# Nanobody variants against a DUF2605 domain-containing protein

A tryptophan sat at the heart of the modelled binding site on the target, a DUF2605 domain-containing protein from Synechococcales, with nanobody side chains gathered around its broad ring. All structures and binding outcomes here were predicted by computation, and none was measured.

Target sequence: MNQEADALLESLLDSLLNDFNHWFKRGQELLKACPDSVMPRVEREAMGVRIDEGLKAIIATRALVNATPAAMAISMEAMTPWHQLVIEVWGLAARVSEANAKNSL

Starting nanobody: QVQLQESGGGLVQPGGSLRLSCAASGFNFSSYYMSWVRQAPEKGLEWVSTIDNGGGKIYYKDSVKGRFTVSRDNAKNTLYLQMNSLKPEDAAQYYCARASLRGSSGGSDPYDLRGQGTQVTVSS

Numbering ran sequentially along each chain, without an antibody scheme. The central tryptophan, target Trp90, lay on a helical surface and met binder Tyr33 of CDR1 and Ala99, Leu101, Pro110 and Tyr111 of CDR3. Binder Trp47, Thr50 and Tyr59 covered target Ile87. Polar links joined binder Tyr33 to target His83, binder Gln39 to target Glu98, and binder Arg102 to target Ser15 and Asp19. Each mutant was built on the best design so far and compared with it.

## Asp109Gly

Binder Asp109, in CDR3, only grazed target Ala94 and Ser97 before its replacement by glycine. The mutant ranked worse, and it could not be placed reliably on the target. Such light contacts hardly explained the loss, though glycine may have made the loop too flexible.

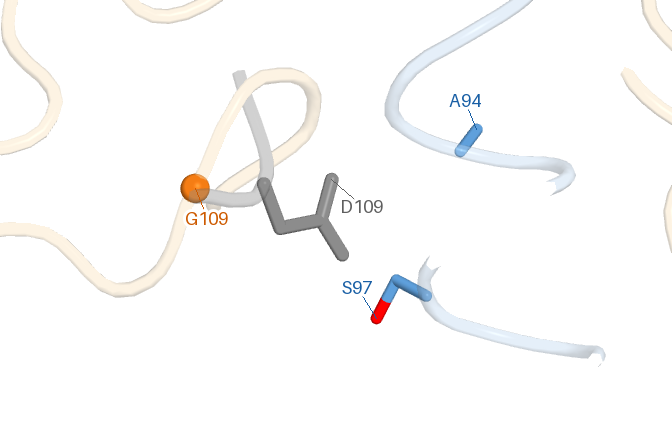
Asp109Gly laid onto the earlier pose, with the old side chain in gray, the new residue in orange and target Ala94 and Ser97 in blue. Only one of the repeated predictions is pictured each time, with dashes for its possible hydrogen bonds; the text goes by what most predictions agree on, which may be fewer bonds.

## Leu101Glu

Glutamate replaced CDR3 Leu101, which lay against target Asp19, Phe20, Val86 and Trp90 and made a backbone hydrogen bond to Trp23. Predicted affinity was lower, and no dependable binding arrangement emerged. Burying a negative charge among hydrophobic side chains, beside an aspartate, was probably costly.

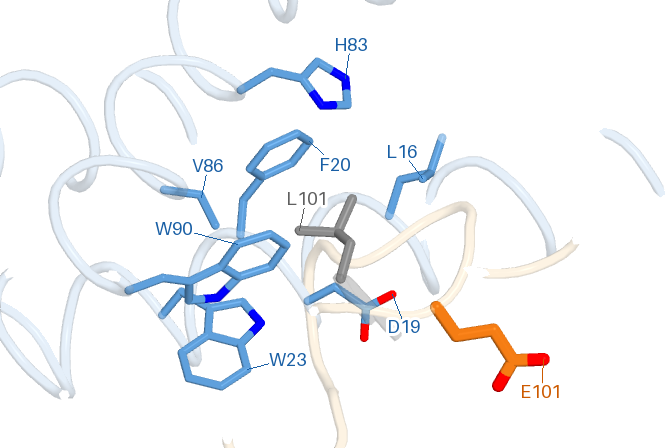
Leu101Glu superimposed on the earlier pose, among target Asp19, Phe20, Trp23, Val86 and Trp90.

## Gly103Pro

Gly103 of CDR3, in faint contact with target Asp19 and Trp23, became proline. This mutant ranked better and became the best design so far. The new ring rested against target Asp19 and His22. Proline likely supplied packing surface that glycine lacked, and it may also have steadied the loop by restricting the backbone.

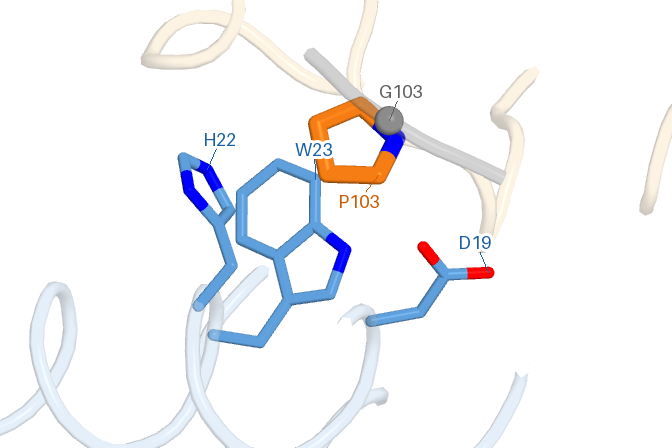
Gly103Pro beside target Asp19, His22 and Trp23.

## Pro110Met

Methionine took the place of CDR3 Pro110, which nestled against target Trp23 and Trp90. Predicted affinity fell sharply, and the binder's position became uncertain. Proline's compact ring stacks well on aromatic faces, and a long, flexible side chain probably preserved neither that fit nor the shape of the loop.

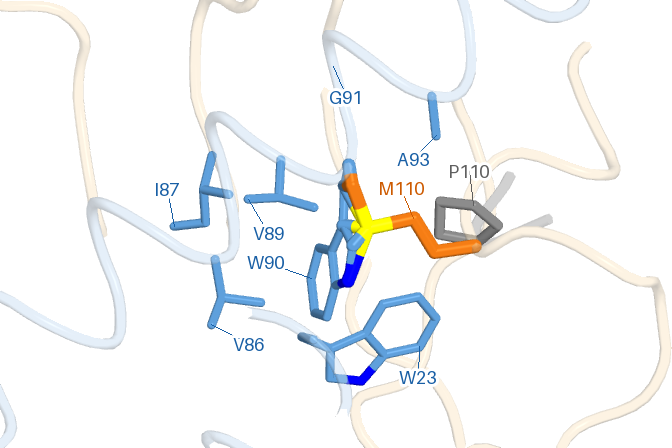
Pro110Met with nearby target residues, including Trp23, Trp90 and Ala93.

## Ser108Gly

Ser108, a CDR3 residue with no lasting target contact, was trimmed to glycine. The ranking was essentially unchanged, and serine stayed. Glycine did not engage the target either, and the result suggested that the serine side chain contributed little at this stage.

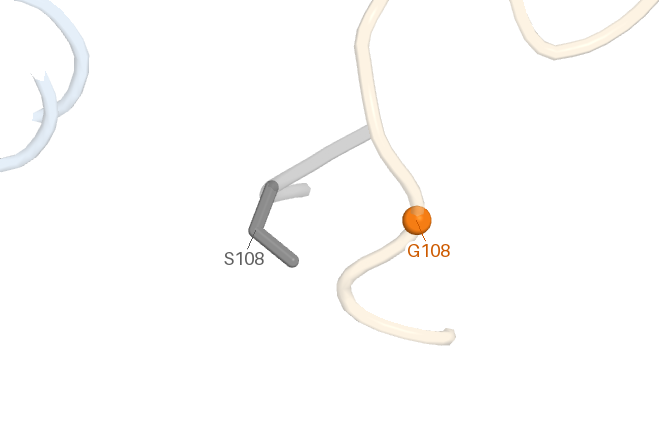
Ser108Gly with the old binder laid onto the new pose and no target residue near enough to draw.

## Ile58Thr + Gly106Ser

Ile58 in CDR2 became threonine while Gly106 in CDR3 became serine, and neither had touched the target consistently. Predicted affinity was higher, so both replacements were carried forward. The new residues also lacked steady contacts, leaving the gain unexplained by the interface. An effect on loop conformation was possible, but neither replacement could be credited alone.

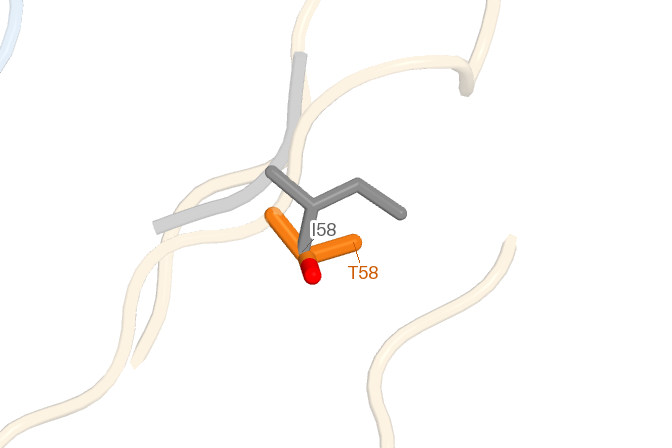
Ile58Thr, with no target residue within drawing range.

## Pro110Gln

Binder Pro110, still seated against target Trp23 and Trp90, was changed to glutamine. The mutant ranked far worse and yielded no trustworthy model of the complex. Since polar glutamine and nonpolar methionine had both fared so poorly, loss of the proline ring was a likelier cause than polarity.

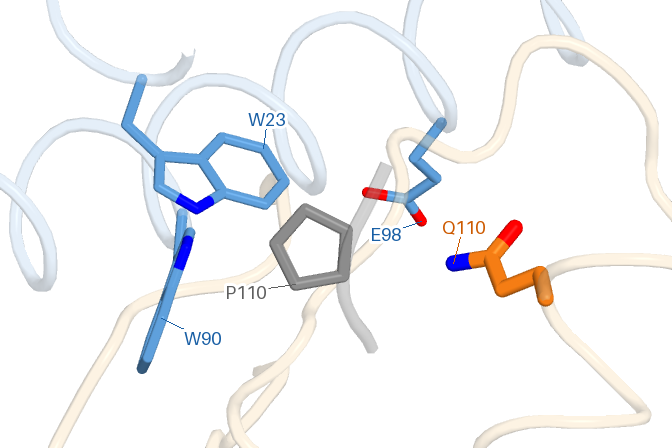
Pro110Gln laid onto the earlier pose, with target Trp23, Trp90 and Glu98.

## Gly54Leu + Ser104Gly

Leucine replaced Gly54 in CDR2 and glycine replaced Ser104 in CDR3, both at positions without stable target contact. Together they lowered predicted affinity. Neither new residue engaged the target, so contacts offered no explanation. Removing or adding a glycine alters the shapes a loop can adopt, and either change might have been responsible.

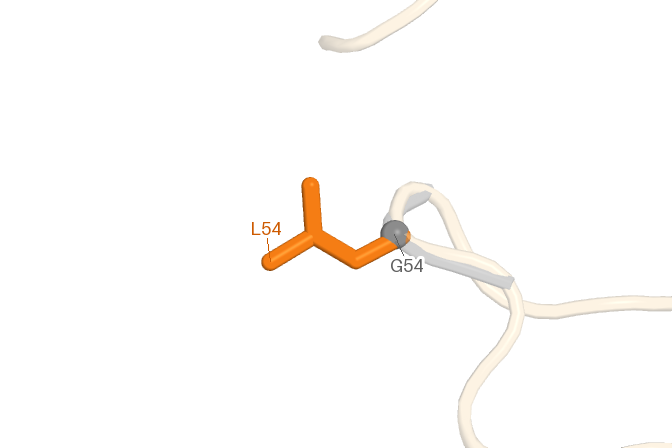
Gly54Leu, with no target residue close enough to appear.

## Asn53Pro

Asn53 of CDR2, which had no persistent partner on the target, was replaced by proline. The result ranked better and was kept as the best design so far. Pro53 made no steady contact itself, but binder Ser108 gained a backbone hydrogen bond to target Arg26. A stiffer CDR2 may have subtly changed how the nanobody sat, although that link was only an inference.

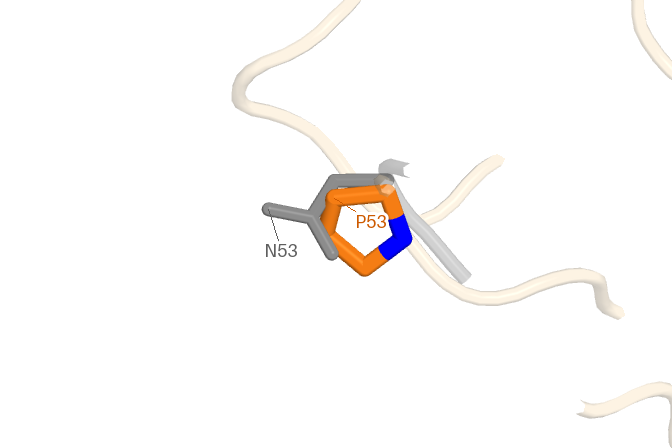
Asn53Pro, too far from the target for any of its residues to be drawn.

## Ser100Val

Valine was substituted for CDR3 Ser100, which just brushed target Trp23 and Trp90. Predicted affinity dropped. Valine touched the same tryptophans just as lightly, so the added hydrophobic surface brought no real packing. The cause was not evident from the contacts and may have lain within the loop.

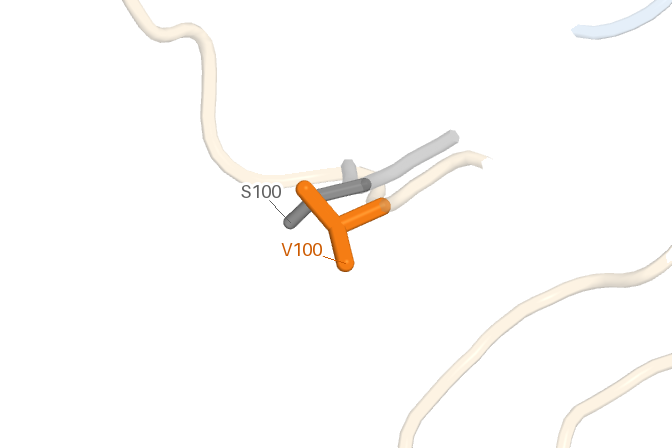
Ser100Val, with no target residue near enough to show.

## Tyr111Phe

CDR3 Tyr111, which leaned on target Trp90 and Ala94, lost its hydroxyl on becoming phenylalanine. This mutant ranked worse. The ring still met both target residues, so packing did not account for the difference. The hydroxyl may have served a polar role, toward solvent or within the binder.

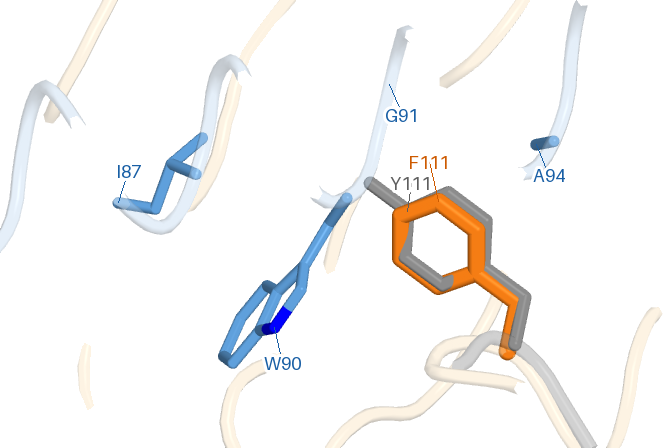
Tyr111Phe against target Ile87, Trp90, Gly91 and Ala94.

## Pro103Tyr + Tyr111Trp

Binder Pro103, by then in contact with target Asp19, His22 and Trp23, became tyrosine, and binder Tyr111, against target Trp90 and Ala94, became tryptophan. Predicted affinity was lower for the pair.

Tyr103 retained only His22, whereas Trp111 kept the tyrosine's partners and added target Gly91. Binder Leu101 picked up target Asp19, but framework Leu45 lost target Ala94 and Glu98, and the bond from binder Ser108 to target Arg26 disappeared. The larger rings may have shifted the binder, though their effects could not be separated.

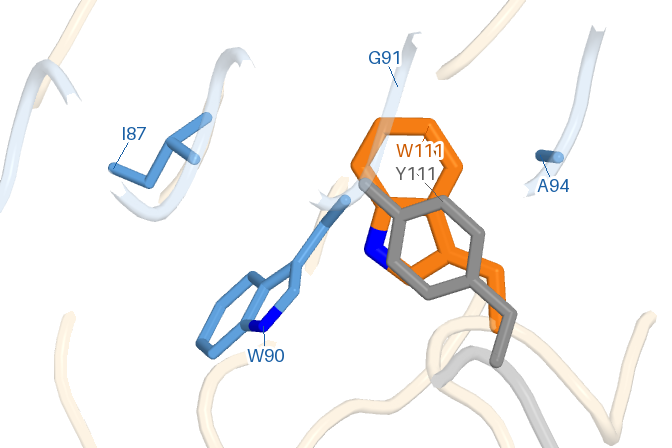
Tyr111Trp with target Ile87, Trp90, Gly91 and Ala94.

## Leu101Ile

Binder Leu101, which in the best design so far touched target Phe20 and Val86 and bonded to Trp23 through its backbone, was exchanged for isoleucine. The isomer ranked worse. It kept that bond and Val86 and reached target His83 and Trp90, but it lost Phe20. The bond between binder Ser108 and target Arg26 also went. Branching closer to the backbone probably suited this pocket less well.

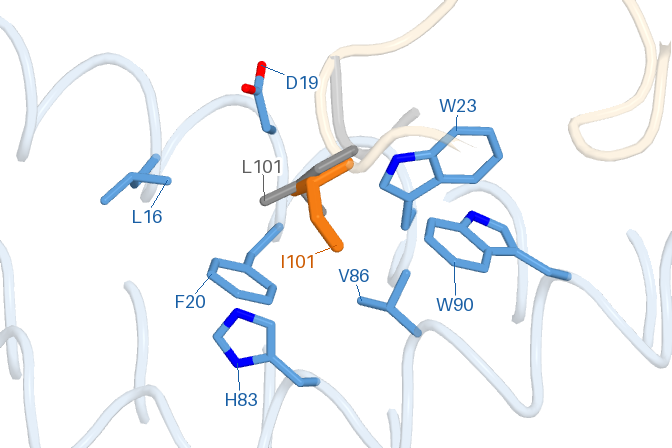
Leu101Ile among target Phe20, Trp23, His83, Val86 and Trp90.

## Leu101Phe

The same leucine, against target Phe20 and Val86, was next changed to phenylalanine. Predicted affinity stayed about level, and leucine was retained. Phe101 contacted target Asp19, Phe20, His83, Val86 and Trp90 and kept the backbone bond to Trp23, but binder Tyr33 lost its hydrogen bond to His83. The broader packing and the missing bond may have offset each other.

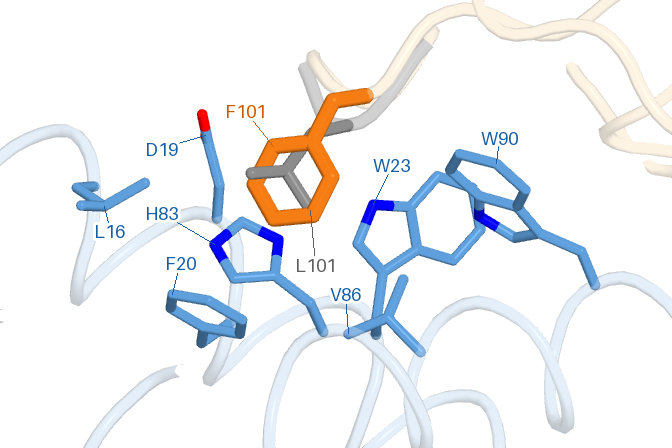
Leu101Phe surrounded by target Asp19, Phe20, Trp23, His83, Val86 and Trp90.

## Arg102Tyr

Tyrosine replaced CDR3 Arg102, which hydrogen-bonded to target Ser15 and lay along Asp19, forming a salt bridge with it. The mutant ranked worse. Tyr102 only skimmed Asp19, and binder Pro103 lost target Trp23, although binder Leu101 gained target Trp90. A neutral ring presumably could not stand in for a long, positive side chain at this acidic spot.

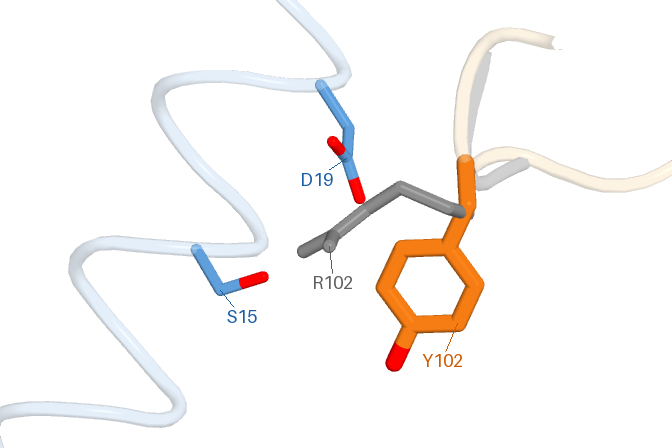
Arg102Tyr beside target Ser15 and Asp19.

## Pro103Leu + Asp109Tyr

Leucine replaced binder Pro103, which rested on target Asp19, His22 and Trp23, and tyrosine replaced binder Asp109, which scarcely reached target Ala94 and Ser97. Predicted affinity was much lower.

Leu103 kept His22 and made a backbone hydrogen bond to Asp19, while Tyr109 settled against target Ala93, Ala94 and Ser97. However, the proline's packing against Asp19 and Trp23 was gone, as was that of binder Arg102 against Asp19. A disturbed CDR3 may have outweighed the new contacts, with either replacement or both to blame.

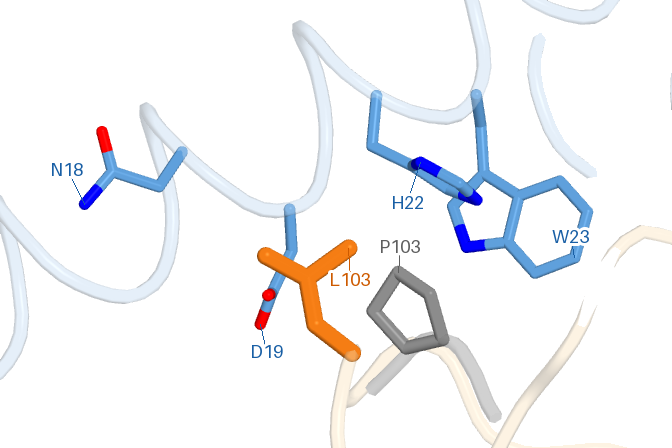
Pro103Leu near target Asn18, Asp19, His22 and Trp23.

## Tyr111Ile

Binder Tyr111, lying against target Trp90 and Ala94, was converted to isoleucine. This mutant ranked far worse, and its placement on the target was unresolved. A short, branched side chain probably could not cover the surface that a flat ring had, consistent with the milder loss for phenylalanine.

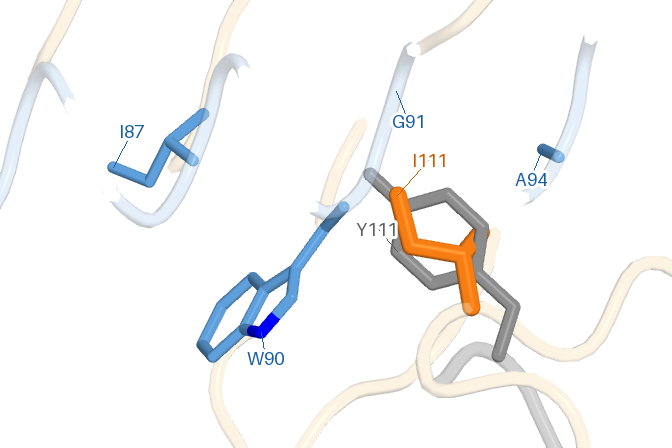
Tyr111Ile with target Ile87, Trp90, Gly91 and Ala94.

## Asn53Pro + Ile58Thr + Gly103Pro + Gly106Ser

The best design overall carried these four replacements. It ranked far better than the starting nanobody, and its interface was predicted with confidence. Among the changed residues, only Pro103 touched the target steadily.

Final nanobody: QVQLQESGGGLVQPGGSLRLSCAASGFNFSSYYMSWVRQAPEKGLEWVSTIDPGGGKTYYKDSVKGRFTVSRDNAKNTLYLQMNSLKPEDAAQYYCARASLRPSSSGSDPYDLRGQGTQVTVSS

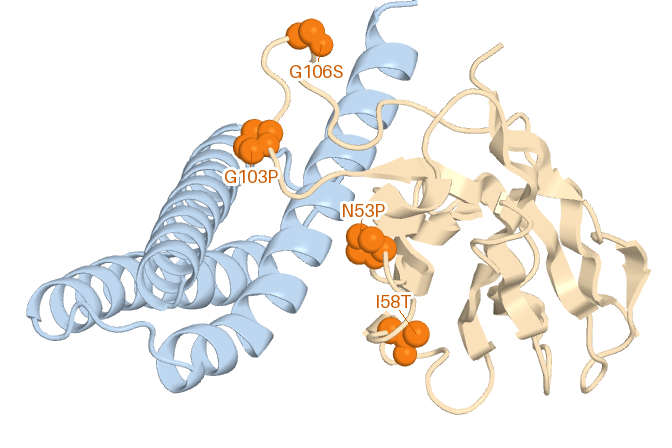
The whole final complex, with the target in pale blue, the binder in pale orange and side chains that differ from the start as orange spheres.

## What the predictions favored

The predictions favored a CDR3 closely fitted to target Trp23 and Trp90. That meant proline at binder position 110 and tyrosine at 111, where losing the ring cost more than losing the hydroxyl. Position 101 called for a hydrophobic side chain reaching target Phe20 and Val86, with leucine and phenylalanine about equal. Around target Asp19, the preferred binder residues were the positive Arg102 and the compact Pro103.

The modelled interface also rested on binder residues that were never varied: Tyr33 and Ala99 at target Trp90, Trp47, Thr50 and Tyr59 around target Ile87, and framework Gln39 and Leu45 at target Glu98. Away from direct contact, the predictions favored binder Pro53 and the pairing of Thr58 with Ser106.

The changes to avoid, by these predictions, were replacing binder Pro110 or Tyr111, placing glutamate or isoleucine at 101, and giving up the Arg102 salt bridge. Valine at 100, glycine at 109, Gly54Leu + Ser104Gly and both pairs with a larger residue at 103 were also disfavored. Added contacts did not reliably raise predicted affinity, and preserving the shape of the loops appeared to matter as well.